A cysteine, the only one in its chain, lies in a loop of the CoA-binding domain-containing protein from the Terrabacteria group. The loops and helices around it form the site for a 64-residue minibinder with two main helices.

The target sequence is: MTEYLWDEYRRILGGARTIAVVGASAEPGKSAHEIPAYLQRKGFTVIPVNPHHREVLGRPAFASLLDIGEPVDVVDVFRPAPETPAVARQALQIGARALWLQLGIVSDEAREIAEAGGLRVVMNRCLGAVHAELELAGALSRTT

The starting binder is: PDEAALGGVEREEAQRRFFRIVQGLREAFRRLSGEKQREFRQLAPAALAAHDADRLEEIVQSLQ

Folding the sequences together gives this model.
């Protein structure tokens, strides 16, 4: 059972290059700032999405996922659960491959929407923590 | 209908605590012998899947 979750996490993160972060914060010390900063240091292209900021983590922030003009692998969400069904629809519209709802965020509606459109879904997990653990365990190494 | 998530303050606190624990695991993991690193790989995935912060801290302590 636990091994199935590891396989799913590896599949999502092992091939990902670009992560759009919905609800990214410009405020140091917030999880929505520190976790995307970690991902950026690990070599992901992090695209902040927050209509209330023009820049986050040294990058231009988009007001909406729909404004992103480049491929997105993972949509990482730091927004309250009631907002996440709309985010799931946008993730589908831009052709993302996975929807990730951060720790403490659960929405069966968002999951159903995303999975019906072919996205992989993770809920209630810290993406940064999962990435760090996979990296330390050597689970992100490529094999062909 | 959507399942309820933790409240905003509780969610942020849980997120920070969990992330902090895993950053500490990275630090401690680098200092472990190869044998202890293999033991970590056997013990930690279940606790991460369960969001069991207390268990993660126990694993770190037991391997140091």
């Amino acid at each position: 059972m636990t091994e199935y979750l590891w396989d799913e996490y590896r599949r999502i993160l092992g091939g990902a290059r670009t992560i759009a972060v919905v609800g990214a914060s410009a405020e140091p010390g917030k999880s929505a700032h520190e976790i995307p900063a970690y991902l950026q240091r690990k070599g992901f292209t992090v695209i902040p999405v927050n209509p209330h900021h023009r820049e986050v983590l040294g990058r231009p922030a988009f007001a909406s996922l729909l404004d992103i003009g480049e491929p997105v692998d993972v949509v990482d969400v730091f927004r309250p659960a009631p907002e996440t069904p709309a985010v799931a629809r946008q993730a589908l519209q831009i052709g993302a491959r996975a929807l990730w709802l951060q720790l403490g965020i659960v929405s069966d509606e968002a999951r159903e929407i995303a999975e019906a459109g072919g996205l992989r879904v993770v809920m209630n997990r810290c993406l940064g923590a999962v990435h760090a653990e996979l990296e330390l365990a050597g689970a992100l190494s490529r094999t062909t | 209908p959507d399942e309820a998530a933790l409240g905003g303050v509780e969610r942020e606190e849980a997120q920070r605590r969990f992330f902090r624990i895993v950053q500490g695991l990275r630090e401690a993991f680098r200092r472990l012998s190869g044998e202890k690193q293999r033991e970590f790989r056997q013990l930690a995935p279940a606790a991460l899947a369960a969001h069991d912060a207390d268990r993660l801290e126990e694993i770190v302590q037991s391997l140091q």

Nothing here is measured in the laboratory: structures and binding effects alike are computed. Each step applies one or two changes to the baseline, the best design so far. The first baseline is the starting binder, which cannot be placed on the target with confidence.

The first step makes the changes E12Q and P45Y, and predicted binding is looser than the baseline's. The binder loses a negative charge in helix 1 and trades a proline for an aromatic ring in helix 2. Neither design has a reliable pose, so contacts cannot explain the result. Both changes are dropped.

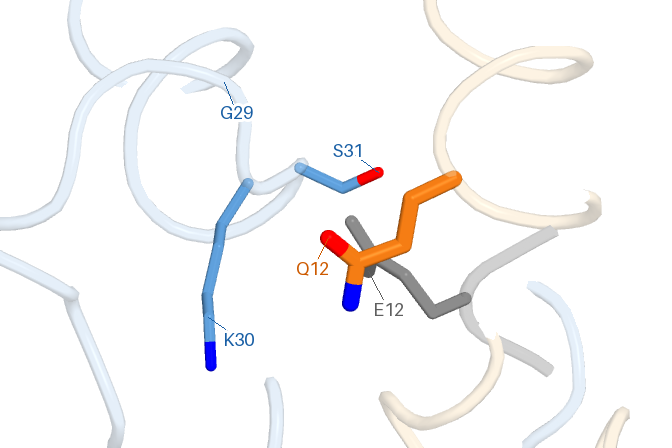
E12Q is shown near target G29, K30 and S31, with the old side chain gray, the new one orange and the target's residues blue. These views use one predicted model apiece and draw its polar contacts as dashes; the text counts only contacts that most of the models share.

With R26L, the computed affinity comes out far ahead of the baseline's. The binder now has a defined pose, in which L26 of helix 1 rests against target A132, E135 and L136. Leucine plausibly suits this helical patch because it can bury itself among nonpolar atoms, whereas arginine brings a long, charged side chain that needs water or a partner. R26L is carried forward.

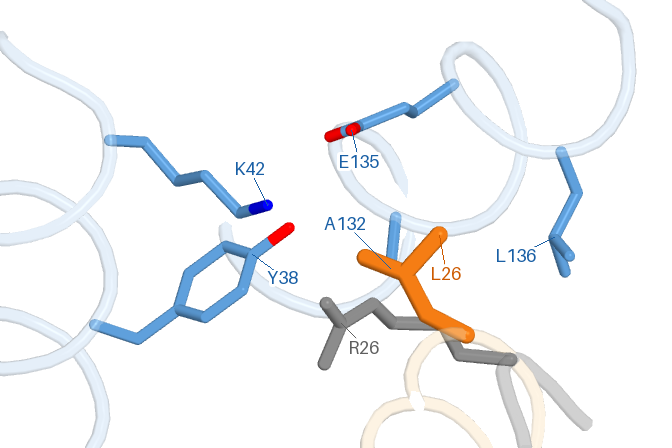
R26L is shown with target Y38, K42, A132, E135 and L136.

In this binder, A50W with H51N greatly reduces predicted binding. In the baseline, binder A50 grazes target M1, and H51, in the loop after helix 2, lies against the same residue. The variant has no dependable pose. The bulk of tryptophan, the loss of the histidine ring or both could be responsible, and neither change is kept.

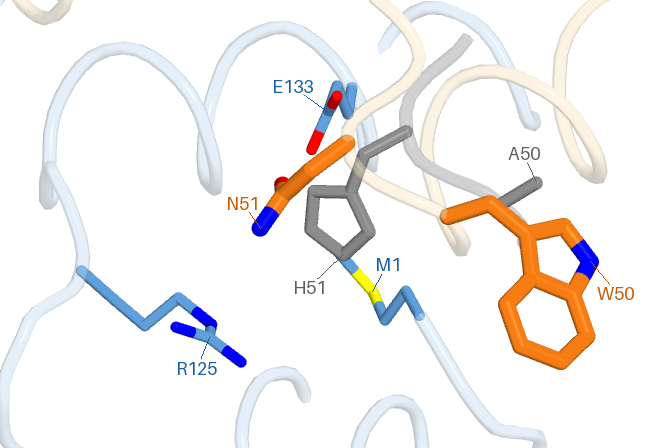
A50W and H51N are laid onto the earlier pose, beside target M1, R125 and E133.

The Q15R variant, set against the baseline, is modelled as a weaker binder. Q15, on binder helix 1, fits among target S31, I35, L103 and C126. Arginine adds hydrogen bonds to S31 and the L103 backbone but gives up the cysteine, while binder R11 loses its contact with L103. The new bonds apparently do not pay for placing a long, charged group in a largely nonpolar pocket.

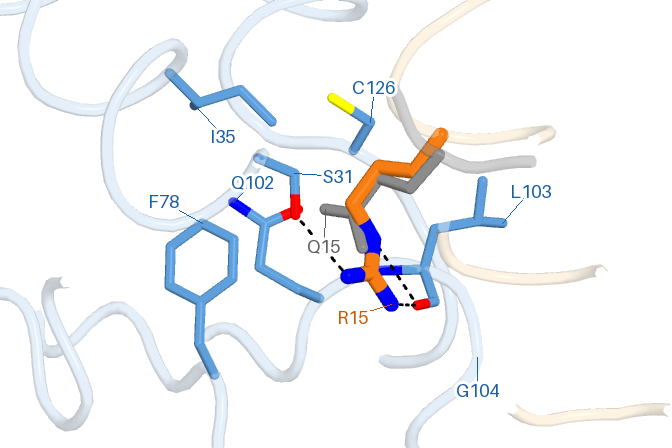
Q15R is shown among target S31, I35, L103, G104 and C126.

With Q15T, the predicted interaction suffers. Threonine touches target L103 and C126 but no longer reaches S31 or I35. Binder E12 also loses its hydrogen bond to the S31 backbone, and contacts gained farther along helix 1 do not compensate. A short side chain that branches next to the backbone seems unable to span the pocket, and the baseline stands.

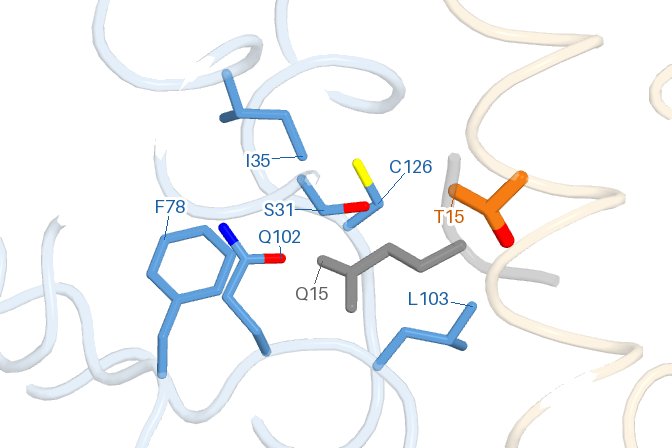
Q15T is shown among target S31, I35, L103 and C126.

When Q15L and L25V are made together, predicted binding goes up sharply. Binder L15 meets the same four target residues as glutamine did, but with a wholly nonpolar surface that should suit I35, L103 and C126. Binder V25 settles against target L136, which the leucine only brushed. Elsewhere, binder H51 gains contact with target R125, and binder V22 leaves target A132. The credit cannot be divided between the two changes, and both join R26L in the baseline.

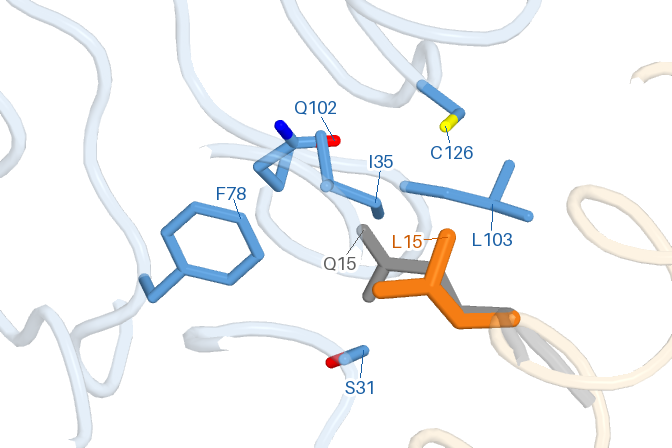
Q15L is shown among target S31, I35, L103 and C126.

The next step is R41N in binder helix 2, and binding is expected to be far looser. The arginine forms hydrogen bonds to the backbone of target E135 and L136 and lies against A137, at the end of a helix. Asparagine instead touches target L140 and bonds to T143. Exposed carbonyls at a helix end are good partners for a positive side chain, which probably explains the cost of the exchange. The arginine stays.

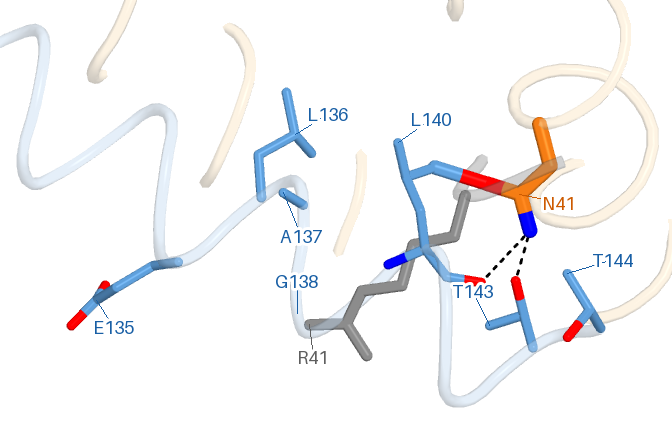
Binder R41N is shown with target E135, L136, A137, L140 and T143.

The modelled affinity of the variant carrying R16A and L26F comes out far behind. Binder position 16 exchanges its contact with target S31 for one with E34, while F26 picks up target K42 and lets go of E135. The pose shifts, separating binder L15 from target L103 and binder F18 from target C126. The larger ring may push the helix out of place, though the missing arginine could matter as much. Both changes are discarded.

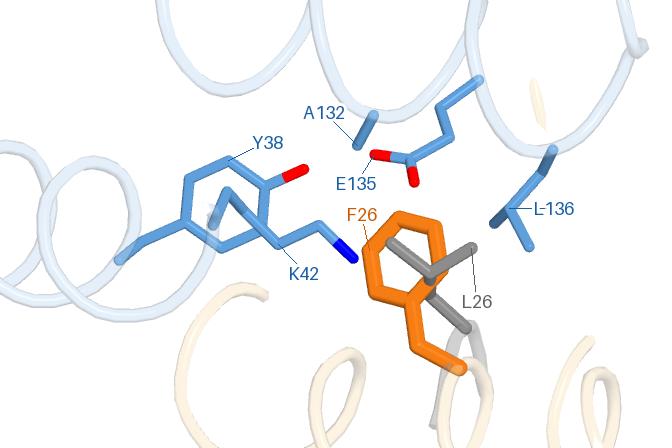
L26F is shown near target Y38, K42, A132 and L136, with the old binder laid onto the new pose.

F19V reduces predicted binding by a wide margin. Binder F19 sits in the middle of the site, touching target I35 and Y38 on one side and C126, G128 and A129 on the other. With valine there, the binder can no longer be placed reliably. Glycine and alanine leave an open surface that a flat ring can cover, and valine is probably too small to do so. F19 is retained.

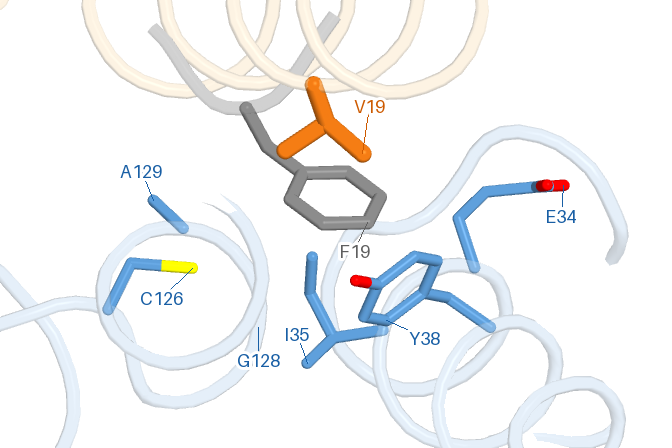
F19V is shown with target I35, Y38, C126, G128 and A129.

The variant with E3Y and F40D is predicted to be a much weaker binder than the baseline. Binder E3 lies in a loop and has no lasting contact with the target, whereas F40, on helix 2, leans on target L136. The variant's pose is uncertain. Putting a carboxylate beside a leucine is the likelier problem, although the changes are not tested separately. Neither is adopted.

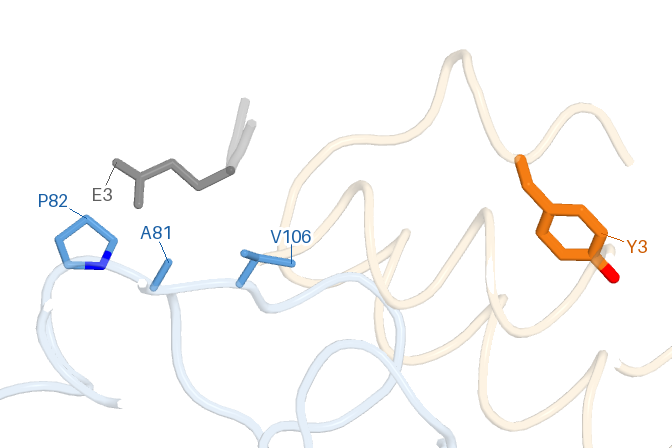
Binder E3Y is laid onto the earlier pose, with target A81, P82 and V106 drawn.

With L15A and H51Y, the computed interaction suffers badly. Of leucine's four target partners, alanine keeps only L103. Binder H51 touches target W6, R125 and E133 and hydrogen-bonds to the last two, but tyrosine merely rests against E133. The pose moves, and binder E12 loses its hold on target S31. Both regions give up contacts, so either change may contribute, and the baseline is unchanged.

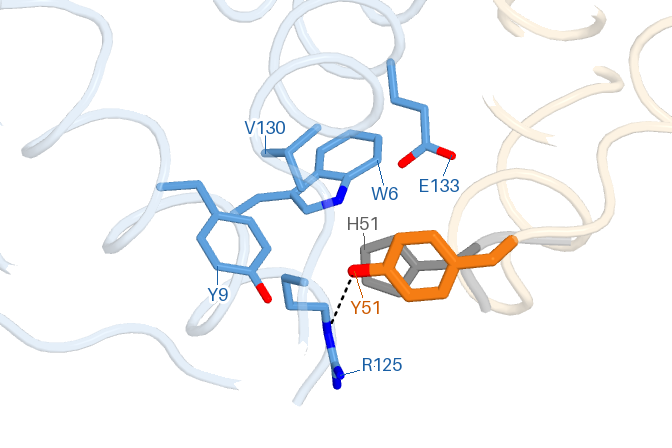
H51Y is shown with target W6, Y9, R125, V130 and E133.

Under R16D and V25L, predicted binding goes down steeply. Binder D16 forms a hydrogen bond to target S31 in place of the arginine's packing, and L25 again only skims target L136. Binder F18 and H51 lose contact with target C126 and R125, respectively. The result is consistent with a preference for valine at 25, but the charge reversal at 16 could also account for it. The pair is set aside.

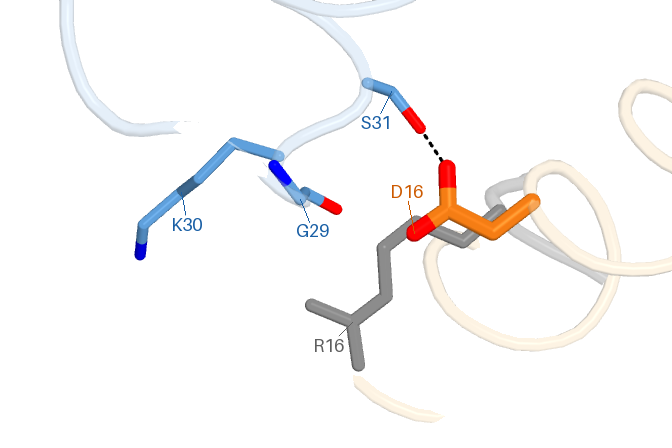
R16D is shown beside target G29, K30 and S31.

L15F gives a binder that is predicted to be looser than the baseline. Phenylalanine keeps target I35, L103 and C126 but loses S31, and as the pose shifts, binder E12 and R16 also stop packing against that serine. The ring appears too bulky to occupy the pocket while its neighbours remain seated, so the change is dropped.

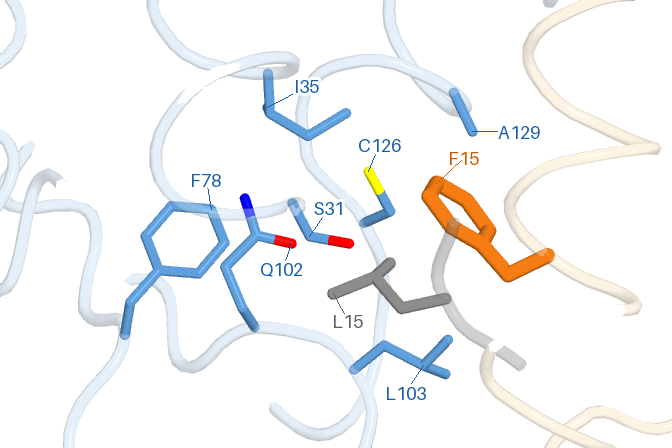
L15F is shown among target S31, I35, F78, L103 and C126.

For A49K, the predicted affinity comes out about even. Binder A49, late in helix 2, makes glancing contact with target T2 and W6. Lysine lies against T2 and forms a salt bridge with target E3. Such a bridge at the edge of an interface may bring little, since both charges are already well served by water. The baseline keeps alanine.

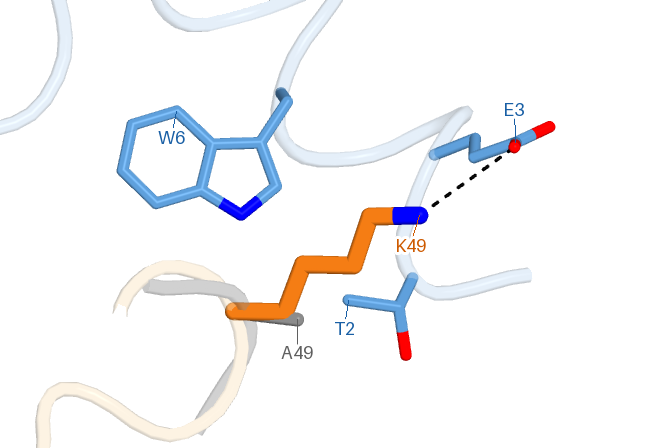
A49K is shown with target T2, E3 and W6.

In this binder, L15H boosts predicted binding. Histidine retains target S31, I35, L103 and C126 and adds Q102. Elsewhere, binder Q23 gains a hydrogen bond to target R41, while binder R11 leaves target G104. A compact ring with polar edges plausibly matches this pocket, where serine and glutamine border the nonpolar residues, without the bulk of phenylalanine. H15 enters the baseline.

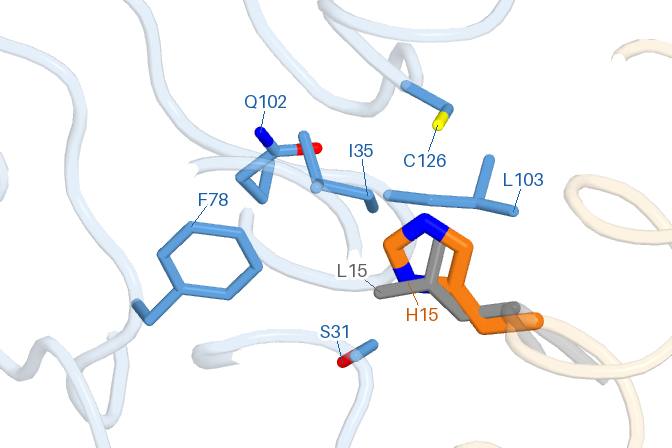
L15H is shown among target S31, I35, Q102, L103 and C126.

The L26K variant is modelled as a far weaker binder. Lysine still touches target A132 and L136, and it makes a hydrogen bond to Y38 and a salt bridge with E135. However, it also brings its positive charge close to target K42. Repulsion and the cost of partly burying a charge probably outweigh the new bonds, a reading that also fits the starting arginine. L26 remains.

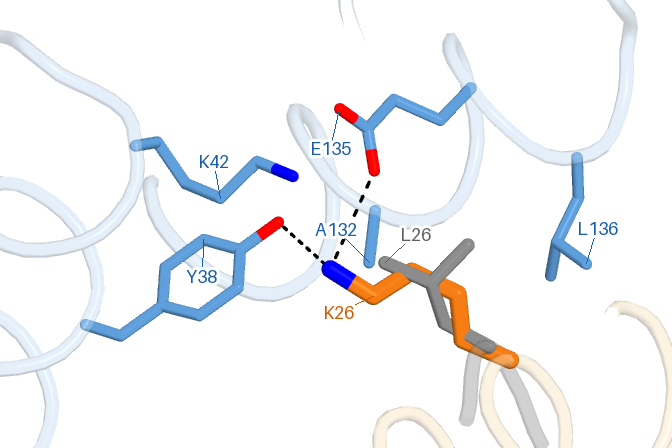
L26K is shown with target Y38, K42, A132, E135 and L136.

With F18I, the predicted interaction is essentially unaffected. Binder F18 lies against target C126 and A129, whereas isoleucine makes only light contact with L103 and A129. A few neighbouring contacts disappear too, so the contacts alone do not explain the tie. This ring seems less important than the one at binder position 19, but with no gain from the change, F18 stays.

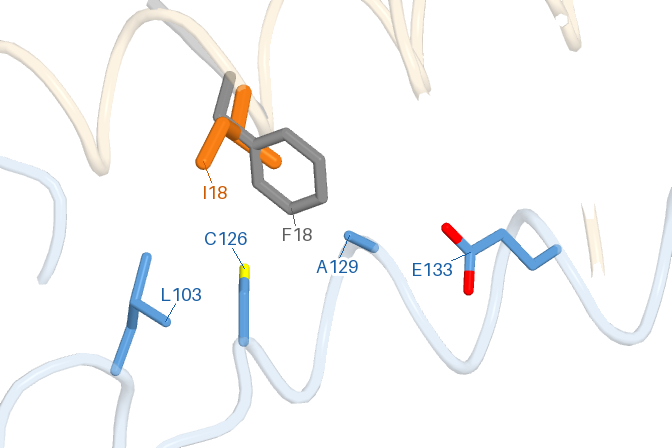
F18I is shown with target L103, C126, A129 and E133.

With F19W, computed binding goes down. Tryptophan holds on to target I35, Y38, G128 and A129 but loses C126. Target S31 also loses its hydrogen bonds from binder E12 and its contact with binder H15. The larger ring may displace that stretch of helix 1, suggesting an upper limit on size here as well as a lower one. Phenylalanine is kept.

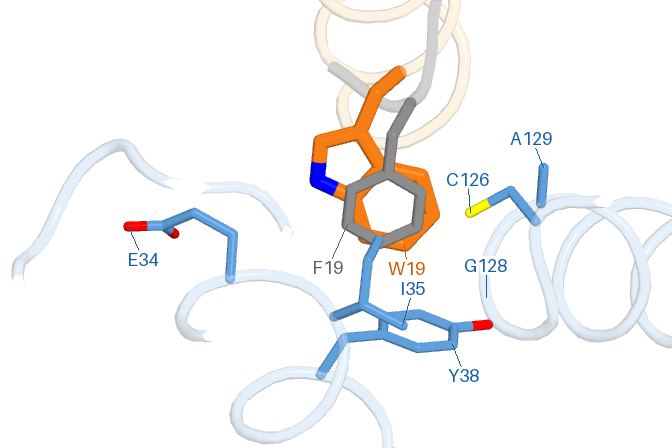
F19W is shown with target I35, Y38, C126, G128 and A129.

H15V and R16Q together give a binder expected to be looser than the baseline. Valine reaches only target L103, where histidine spans the pocket. Binder Q16 preserves the hydrogen bond to the backbone of target G29 but lacks arginine's packing against K30 and S31. Valine's short reach recalls that of threonine, though either change could cause the decline. Neither is carried forward.

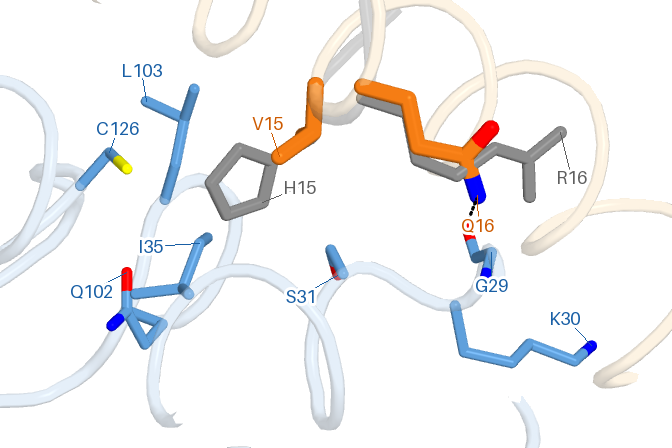
H15V and R16Q are shown with target G29, K30, S31, I35, Q102, L103 and C126.

The best design overall carries Q15H, L25V and R26L relative to the start. It has a confidently modelled interface and is predicted to bind far better than the starting binder.

Its sequence is: PDEAALGGVEREEAHRRFFRIVQGVLEAFRRLSGEKQREFRQLAPAALAAHDADRLEEIVQSLQ

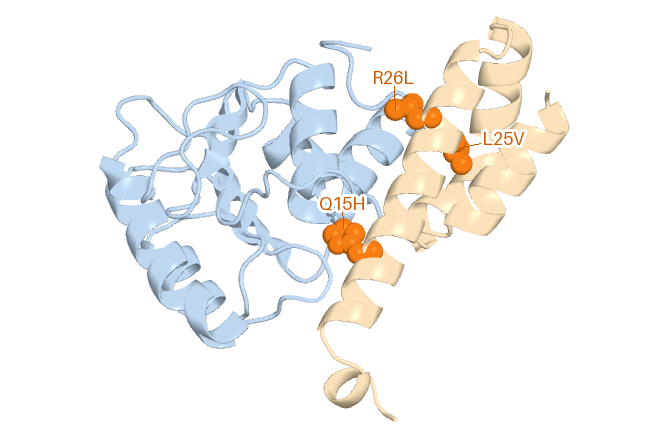
The whole final complex is shown with the target pale blue, the binder pale orange and the side chains that differ from the start as orange spheres.

The predictions favor a binder that seats three helix 1 side chains of well-matched size. Position 19 does best with phenylalanine, bridging target I35 and Y38 to the surface around C126. Position 26 does best with leucine, against target Y38, A132, E135 and L136. Position 15 favors a medium-sized residue that reaches from target S31 to C126, with histidine ahead of leucine.

Around these, the favored design encloses target L136 with nonpolar V25, F29, F40 and L48, although their individual contributions are not isolated. Polar contacts line the edges. Binder R41 bonds to the backbone at the end of a target helix, and replacing it with asparagine carries a large predicted cost. Binder E12 and R16 hold the target from G29 to S31, while binder Q23, R30 and H51 pair with target R41, E135 and E133, respectively. Binder positions 18 and 49 each tolerate the one substitution tried.

The predictions disfavor a positive charge at binder position 26, a much smaller or larger side chain at 19, and short, bulky or long charged residues at 15. They also caution against trading well-fitted packing for an extra hydrogen bond or salt bridge.